The starting design is a 121-residue nanobody set against a MORF/ORRM1/DAG-like MORF domain-containing protein from flowering plants. It sits on a largely hydrophobic face of the target's strands and reaches onto the neighbouring loops and helices.

Target sequence: MAPVFPGCDYEHWLIVMDKPGGEGATKQEMIDCYIKTLAKVVGSEEEAKKKIYNVSCERYFGFGCEIDEETSNKLEGLPGVLFVLPDSYVDPEYKDYGVELFVNGEIFQRSPE

Starting nanobody: QVQLQESGGGLVQPGGSLRLSCAASGRIDSIASMSWFRQAPGKEREFVAVAFRRSDFPFYADSVQGRFTVSRDDAKNTVYLQMNSLKPEDTAVYYCAIKIKRGGGVYPPYWGQGTQVTVSA

Predicted complex (target, then binder):
């Protein structure tokens, strides 16, 4: 099927999730859910931590990750995953509001611009 | 099983507005996402906007950010696209797509048949 996101790189994906952990979940609990979700398709939590590069826990719930298109298709079938799209297809100022950098399990707040 | 009906397309002058609707019917347990795509002649179908269950933070393609607004009426299983400040470049067939959540899984999208939007002087 022809791609529905023409002109984008297909190595960086935004994974949008239903609110993990339900009412009252902490940020760390949500991020643990993101790691576990990606681990199901990349093979381990260690690998998932290497591939996630940002997380969102406020305006929307999800993460950015460096995976190929075949792996992204496997994520679409997982419980809690609402939508999968190339990260570069959406205006970064819009989608990155409140998003935090993630490096191998550690969270870094982004500088305001 | 699931049918989508788009409406609201038409001819409009540059700077004008249109509101598209897409109503879903059939066997629907829960809708994970409702989205709009468009295809201009000679071009590939491209993402326009998506609205998610349990979120008031939709995503938009960069080319429509700030001009288009997507919204959902979950009681009617309907998604809307309010298109303001229309440009000739917005001329396309607009398609509605929805992803259904059943049990623990989210299924590939169902597609509507499309509605034509033409922006010309």
């Amino acid at each position: 099927m022809a791609p529905v996101f023409p002109g984008c790189d297909y190595e960086h994906w935004l994974i949008v999730m239903d609110k993990p952990g339900g009412e009252g979940a902490t940020k760390q609990e949500m991020i643990d859910c993101y790691i576990k979700t990606l681990a199901k398709v990349v093979g381990s939590e260690e690998e998932a931590k290497k591939k996630i590069y940002n997380v969102s826990c406020e305006r929307y719930f999800g993460f950015g990750c460096e995976i190929d298109e075949e792996t992204s298709n496997k994520l679409e079938g997982l419980p809690g995953v609402l939508f999968v799209l190339p990260d570069s297809y959406v205006d970064p100022e819009y989608k990155d509001y409140g998003v935090e950098l993630f490096v191998n399990g550690e969270i870094f707040q982004r500088s305001p611009e | 099983q699931v049918q989508l009906q788009e409406s609201g397309g038409g001819l409009v002058q540059p700077g004008g507005s249109l509101r598209l609707s897409c109503a879903a019917s059939g066997r629907i347990d829960s809708i994970a996402s409702m989205s709009w795509f468009r295809q201009a002649p000679g071009k590939e179908r491209e993402f326009v906007a998506v609205a998610f269950r349990r979120s008031d933070f939709p995503f938009y393609a960069d080319s429509v950010q700030g001009r288009f607004t997507v919204s959902r009426d979950d009681a009617k299983n309907t998604v809307y696209l309010q298109m303001n400040s229309l440009k000739p470049e917005d001329t396309a067939v607009y398609y509605c797509a929805i992803k259904i959540k059943r049990g623990g899984g989210v299924y590939p999208p169902y597609w509507g048949q499309g509605t034509q939007v033409t922006v010309s002087a």

Structures and outcomes here are computed predictions, untested by experiment. Numbering is sequential along each chain and follows no antibody scheme.

In CDR2, Phe52 rests on target Val16, Leu82 and Phe83, while Phe57 and Phe59 cover an adjoining patch around target Tyr60. Framework Phe47 lies against target Phe5, Phe83 and Tyr89. The binder's Arg53, Arg54 and Lys101 form salt bridges with target Asp18. Each step alters the running best, initially this design, and is judged against it.

The first step combines Ala32→Lys in CDR1 with Phe52→Leu in CDR2, and computed binding goes up. Alanine only grazes target Leu82, whereas lysine lies along Leu82 and Asp18 and forms a salt bridge with the latter, as the bridge from binder Lys101 disappears. Leu52 keeps target Val16 and Phe83 but lets go of Leu82. A long side chain with a charged tip plausibly suits a spot where a hydrocarbon surface adjoins an acid, though neither substitution can be credited alone. Both enter the running best.

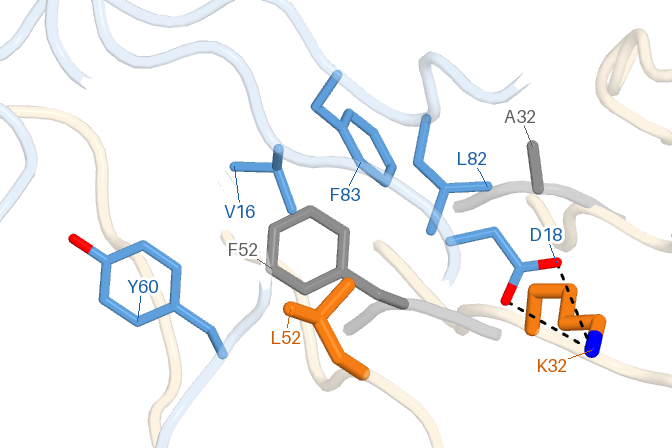
Ala32→Lys and Phe52→Leu, with old side chains in gray, new ones in orange, and target residues including Val16, Asp18, Leu82 and Phe83 in blue. Here and below, any dashes link polar atoms that lie close in one sampled model; the text follows the consensus of the predictions, so the two can differ.

With Gly105→Ser in CDR3, predicted affinity decreases. The glycine makes a backbone hydrogen bond with target Gly80, while serine has no lasting contact. Binder Val106 gains packing and Lys101 regains its salt bridge, without making up the difference. The loop may need a backbone shape that glycine adopts more easily, and Gly105 stays.

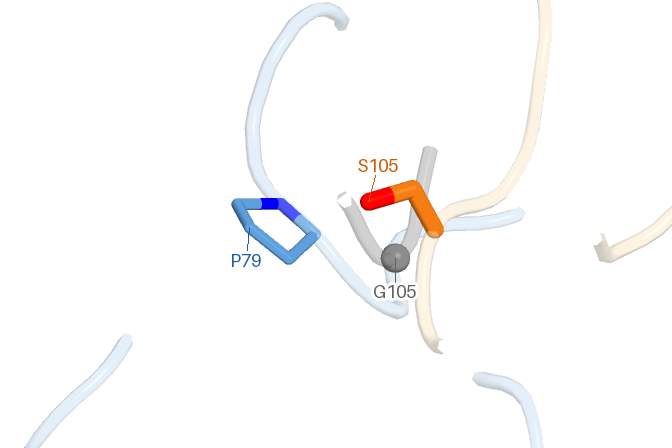
Gly105→Ser near target Pro79.

Lys32→Ser and Phe59→Ile together come out far behind in the prediction, and the binder can no longer be placed reliably. The pair removes both the lysine that meets target Asp18 and the ring that spans target Leu14, Val16, Tyr60, Leu85 and Val90. Either loss could be responsible, and both substitutions are dropped.

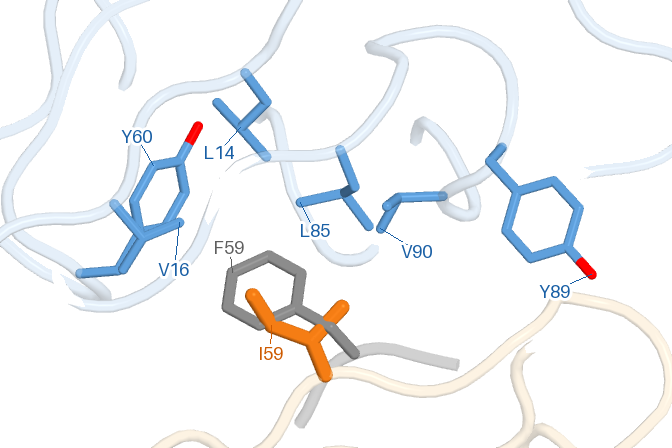
Phe59→Ile among target Leu14, Val16, Tyr60, Leu85, Tyr89 and Val90.

Tyr107→Leu in CDR3 is predicted to be harmful. Tyrosine hydrogen-bonds to target Asp18 and packs against Asp18, Gly80 and Leu82. Leucine, shorter and without a hydroxyl, holds none of these contacts. Binder Lys101 returns to the aspartate but apparently cannot compensate, so the tyrosine is retained.

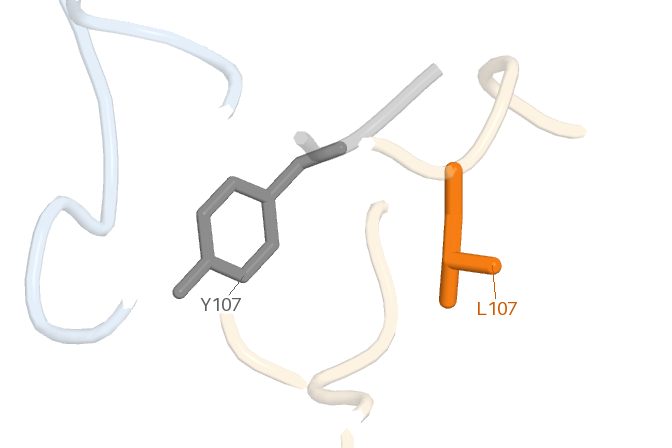
Tyr107→Leu, with the old binder laid onto the new pose and no target residue close enough to draw.

Arg54→Ser in CDR2 is predicted to be harmless, though no improvement. The arginine, which in the running best pairs with target Glu23, gives way to a serine that just brushes target Arg59 and Phe61. That salt bridge seems to be worth little, as is common for charge pairs exposed to water. The running best is unchanged.

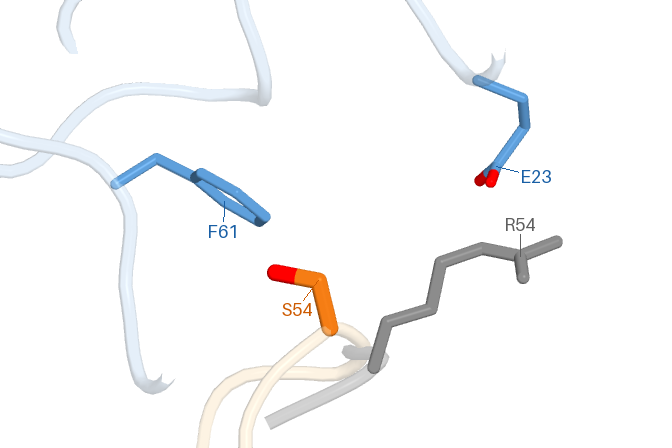
Arg54→Ser with target Glu23 and Phe61.

When Val50→Thr in CDR2 accompanies Tyr107→Arg, computed binding goes down sharply. Threonine touches target Phe83 as valine does, but brings a hydroxyl to a nonpolar contact. Arginine could in principle pair with target Asp18, yet it settles on no partner, and the tyrosine's contacts are lost. The damage cannot be apportioned between the two, and neither is kept.

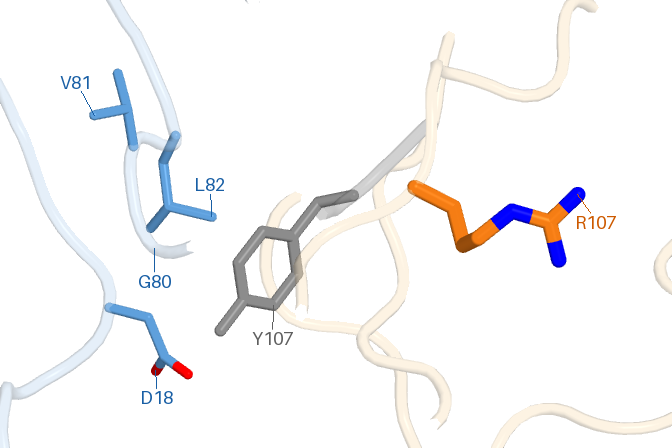
Tyr107→Arg beside target Asp18, Gly80, Val81 and Leu82.

Tyr107→Glu comes out behind in the prediction and is discarded. Glutamate replaces neither the hydrogen bond nor the ring's packing, and finds no stable contact of its own. Its negative charge is probably also a poor match for target Asp18.

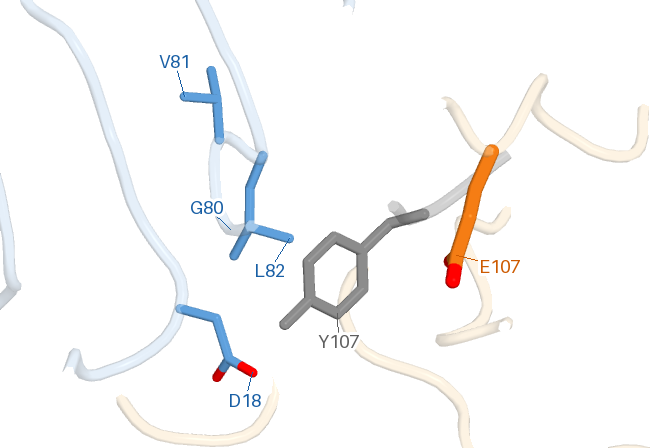
Tyr107→Glu with target Asp18, Gly80, Val81 and Leu82.

Predicted affinity decreases greatly with Phe57→Ala, and no dependable pose emerges. In the running best, this CDR2 ring lies against target Tyr60, Val90 and Tyr94. A methyl group is presumably too small to cover that nonpolar surface, and the substitution is set aside.

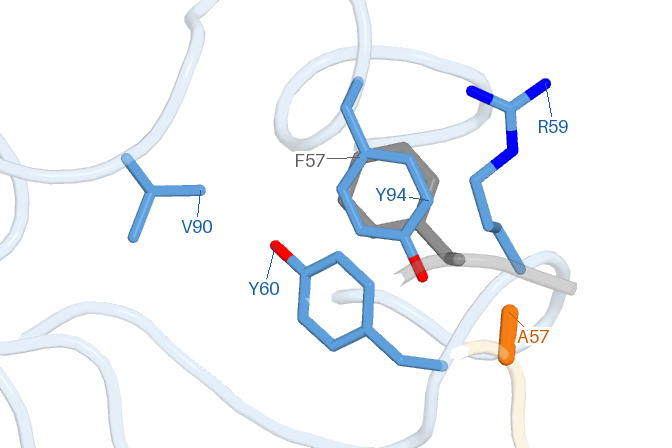
Phe57→Ala facing target Arg59, Tyr60, Val90 and Tyr94.

Tyr107→Trp sends computed binding down. Although aromatic and able to donate a hydrogen bond, tryptophan makes no persistent contact, and binder Lys99 also loses its packing on target Phe83. Taken with the other replacements, this suggests that the site depends on tyrosine's particular shape and the position of its hydroxyl. Tyr107 remains.

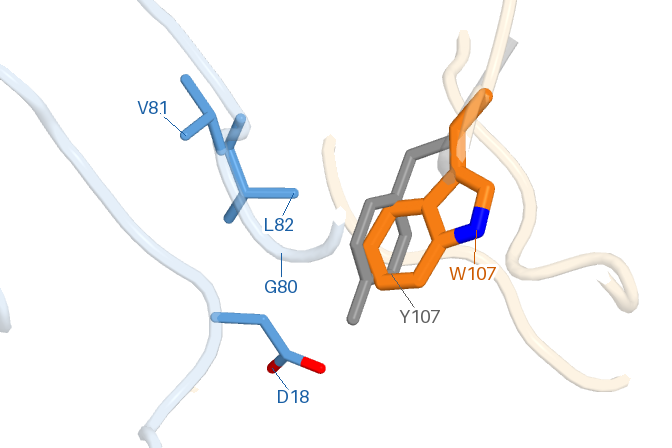
Tyr107→Trp alongside target Asp18, Gly80, Val81 and Leu82.

Lys99→Tyr in CDR3 is predicted to be very harmful, leaving the binder's placement uncertain. The lysine hydrogen-bonds to the backbone of target Leu82 and lies against Phe83. A rigid ring may be unable to follow the path of that slender, flexible chain, though without a trustworthy pose this is conjecture. Lys99 is kept.

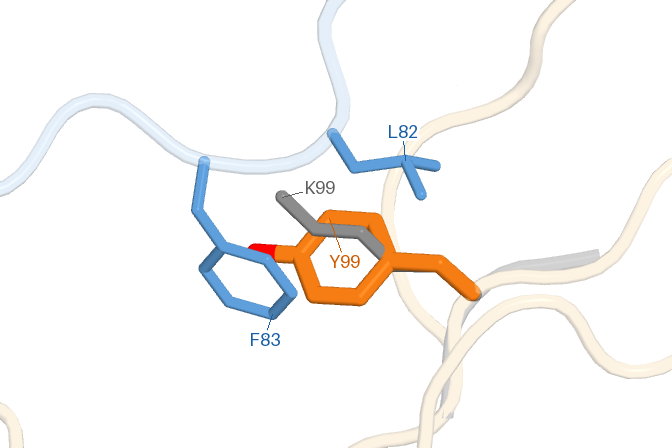
Lys99→Tyr near target Leu82 and Phe83, with the variant laid onto the earlier design's pose.

The pair Ser35→Val in CDR1 and Leu52→Lys in CDR2 comes out far behind in the prediction, also without a credible pose. Both original residues touch target Phe83, and Leu52 reaches Val16 as well. Valine might crowd the serine's space, and lysine might bury a charge among hydrophobic groups. The step cannot distinguish these explanations, and neither substitution survives.

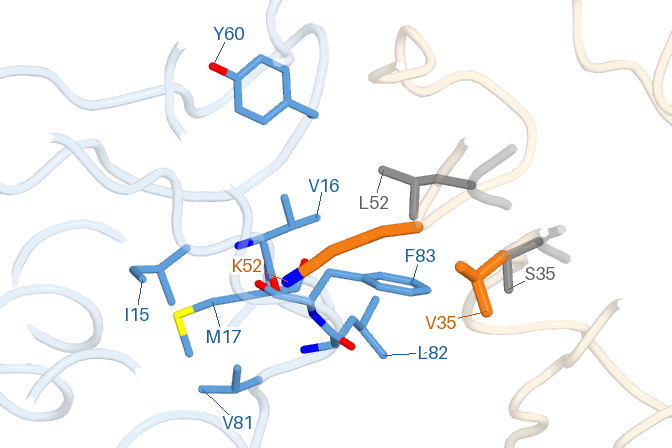
Ser35→Val and Leu52→Lys laid onto the earlier design's pose, with target residues including Val16, Leu82 and Phe83.

With Pro109→Thr in CDR3, predicted affinity increases. Neither residue is in regular contact with the target, although binder Lys99 moves its packing from target Phe83 to Leu82. The contacts do not explain the gain, but removing proline's backbone constraint may let the loop settle differently. Thr109 joins the running best.

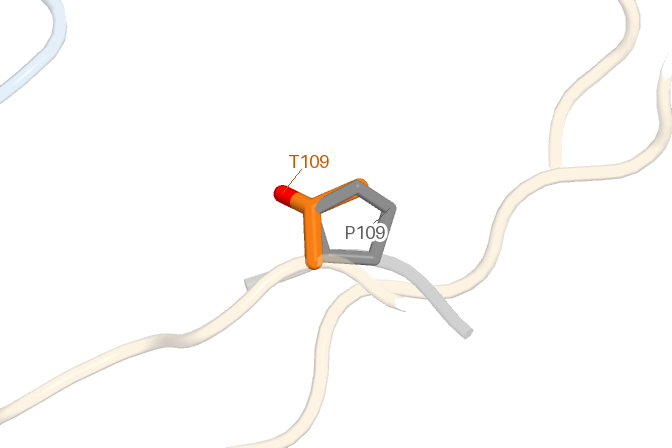
Pro109→Thr, with no target residue near enough to draw.

Arg53→Val in CDR2 leaves computed binding about level. By this stage the arginine has no consistent partner, and valine finds none. In the framework, Asp62 and Gln65 gain packing on target Ser88 and Asp91, while Phe37, Glu44 and Arg45 lose contacts with target Pro3 and Val4. These shifts may offset each other, and Arg53 stays.

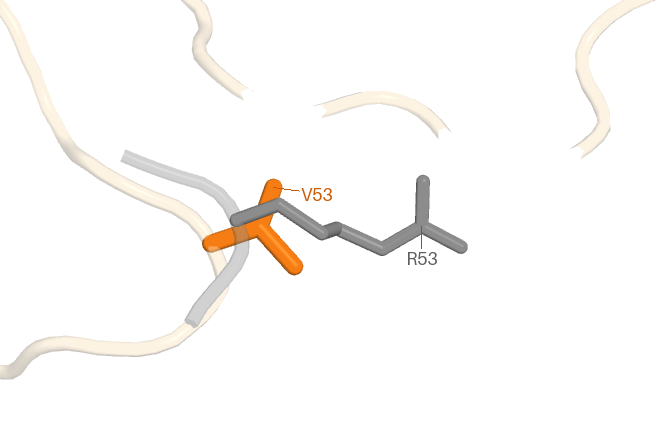
Arg53→Val, with no target residue within drawing range.

Phe57→Ile is predicted to be helpful. Isoleucine preserves the ring's packing on target Arg59, Tyr60 and Tyr94 and adds a backbone-to-backbone hydrogen bond with Arg59. Nearby, binder Asp56 trades its salt bridge with that arginine for packing, and Arg53 meets target Phe61, while Leu52 leaves target Phe83. A β-branched side chain favors an extended backbone, so isoleucine may help the chains pair while supplying the nonpolar bulk that alanine lacks. It is carried forward.

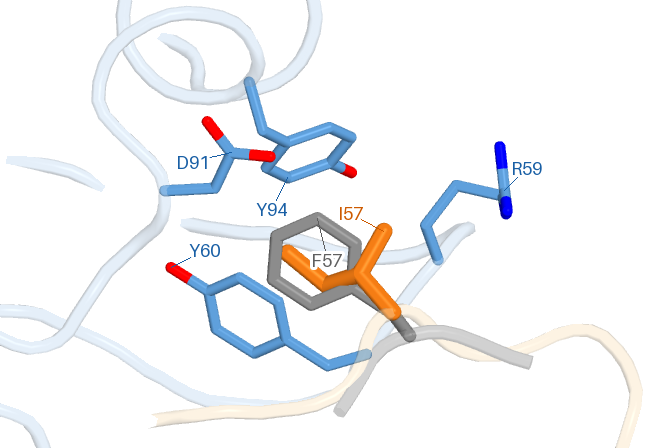
Phe57→Ile against target Arg59, Tyr60, Asp91 and Tyr94.

Computed binding goes down with Phe59→Leu. The ring reaches target Leu14, Val16, Tyr60, Leu85 and Val90, and leucine retains only Tyr60. Binder Arg53 also ends up near the like charge of target Lys19. Hydrophobic character alone seems insufficient to fill this broad pocket, so Phe59 is retained.

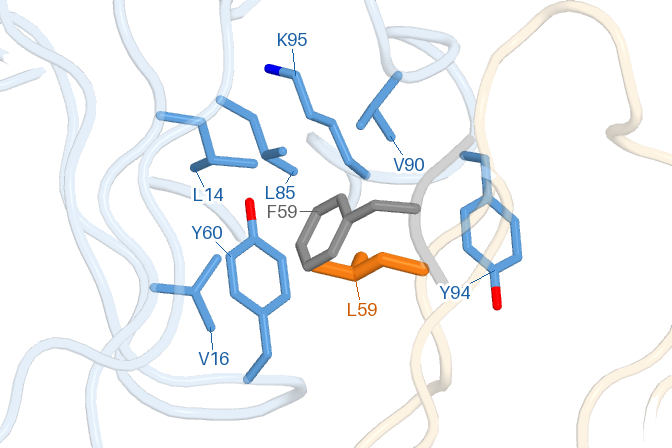
Phe59→Leu with target residues including Leu14, Val16, Tyr60, Leu85 and Val90.

Ser35→Leu on its own is predicted to be strongly harmful. Leucine still touches target Phe83, but the whole binder shifts: its Lys32 abandons target Asp18 for Glu76, and its Ser33 comes off Phe83. There appears to be room for only a small side chain here, which would also fit the earlier result involving valine. The serine stays.

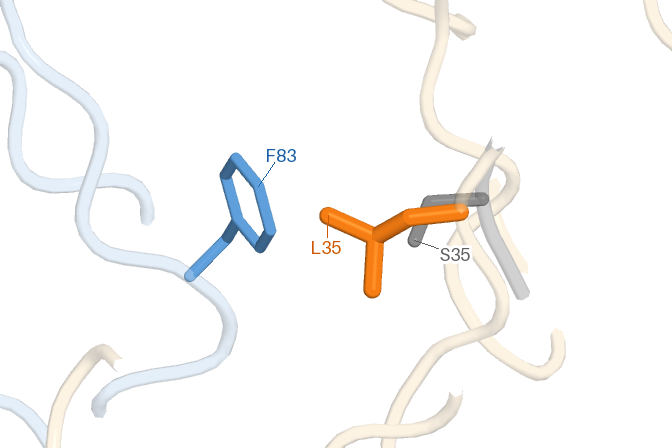
Ser35→Leu at target Phe83, with the old binder laid onto the new pose.

Ile57→Asn comes out far behind in the prediction. Asparagine hydrogen-bonds to the backbone of target Arg59, but the pairing between the two backbones is gone, along with this residue's packing on target Tyr60 and Tyr94. Binder Ser55 and Asp56 lose their hold on the arginine too. Since asparagine is near isoleucine in size, nonpolar character and shape probably matter as well as bulk. Ile57 remains.

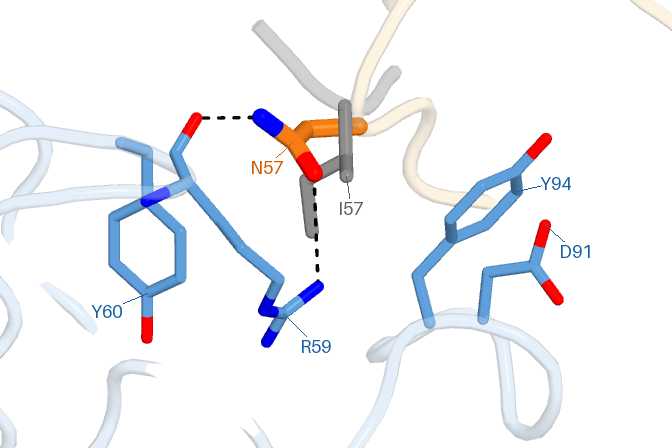
Ile57→Asn next to target Arg59, Tyr60, Asp91 and Tyr94.

Combining Ser55→Phe and Phe59→Tyr in CDR2 makes predicted affinity decrease steeply. Phe55 loses the serine's backbone hydrogen bond to target Arg59 and hardly reaches that residue. Tyr59 keeps target Leu14, Leu85 and Val90 but gives up Val16 and Tyr60. Bulk may disturb the loop, or the hydroxyl may sit badly in a nonpolar pocket. New framework contacts near the target's N-terminus do not rescue the pair, and both are dropped.

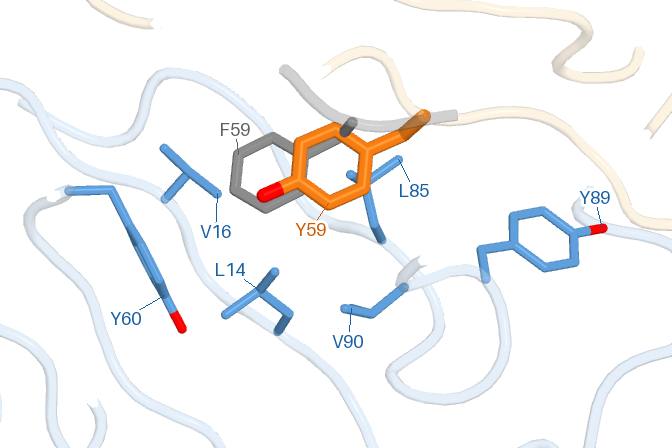
Phe59→Tyr amid target Leu14, Val16, Tyr60, Leu85, Tyr89 and Val90.

With Gly105→Leu, computed binding goes far down. In the running best the glycine no longer touches the target steadily, and neither does the leucine, so direct contacts offer no explanation. Elsewhere, binder Ser33 and Lys99 leave target Phe83, and Ser55 loses its hydrogen bond. As with serine at this position, a side chain may distort CDR3. The glycine is kept.

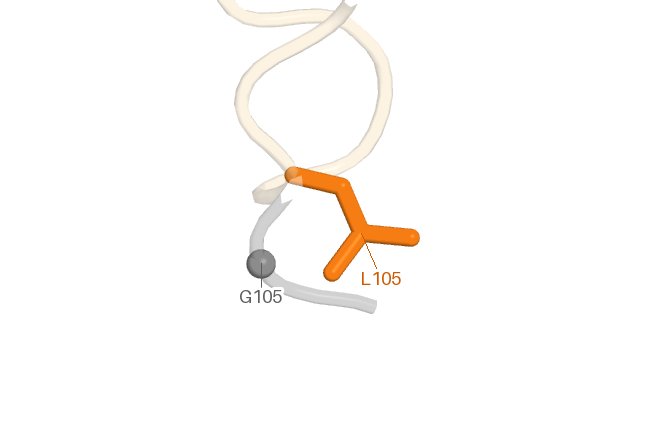
Gly105→Leu, with the old binder laid onto the new pose and no target residue close enough to show.

The best design overall carries Ala32→Lys, Phe52→Leu, Phe57→Ile and Pro109→Thr. It comes out far ahead of the start in the prediction, with a confidently modelled interface.

Final nanobody: QVQLQESGGGLVQPGGSLRLSCAASGRIDSIKSMSWFRQAPGKEREFVAVALRRSDIPFYADSVQGRFTVSRDDAKNTVYLQMNSLKPEDTAVYYCAIKIKRGGGVYPTYWGQGTQVTVSA

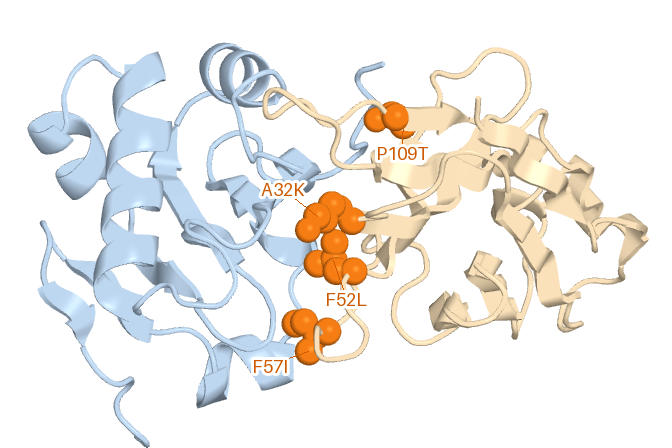
The whole final complex, with the target in pale blue, the binder in pale orange and the side chains that differ from the start as orange spheres.

The predictions favor a binder that covers this target's hydrophobic face with closely fitted side chains. They prefer phenylalanine at binder position 59, filling the pocket around target Leu14, Val16 and Leu85, and a branched nonpolar residue at 57, lying on target Tyr60 and Tyr94 while its backbone pairs with target Arg59. Around target Phe83 they favor a small residue at binder position 35 and a slender lysine at 99, with Val50, Leu52 and framework Phe47 completing the cover of the strands. At target Asp18 and Leu82 they favor side chains that both pack and make a polar bond: tyrosine at 107 and, on evidence from paired substitutions only, lysine at 32.

Within CDR3, the predictions prefer glycine at 105 and threonine over proline at 109, probably for reasons of loop shape, while the arginines at CDR2 positions 53 and 54 appear replaceable. They weigh against bulk at 35 or 99, a tiny or polar residue at 57, a smaller side chain at 59, any side chain at 105, and exchanging Tyr107 for a residue that offers only part of its chemistry.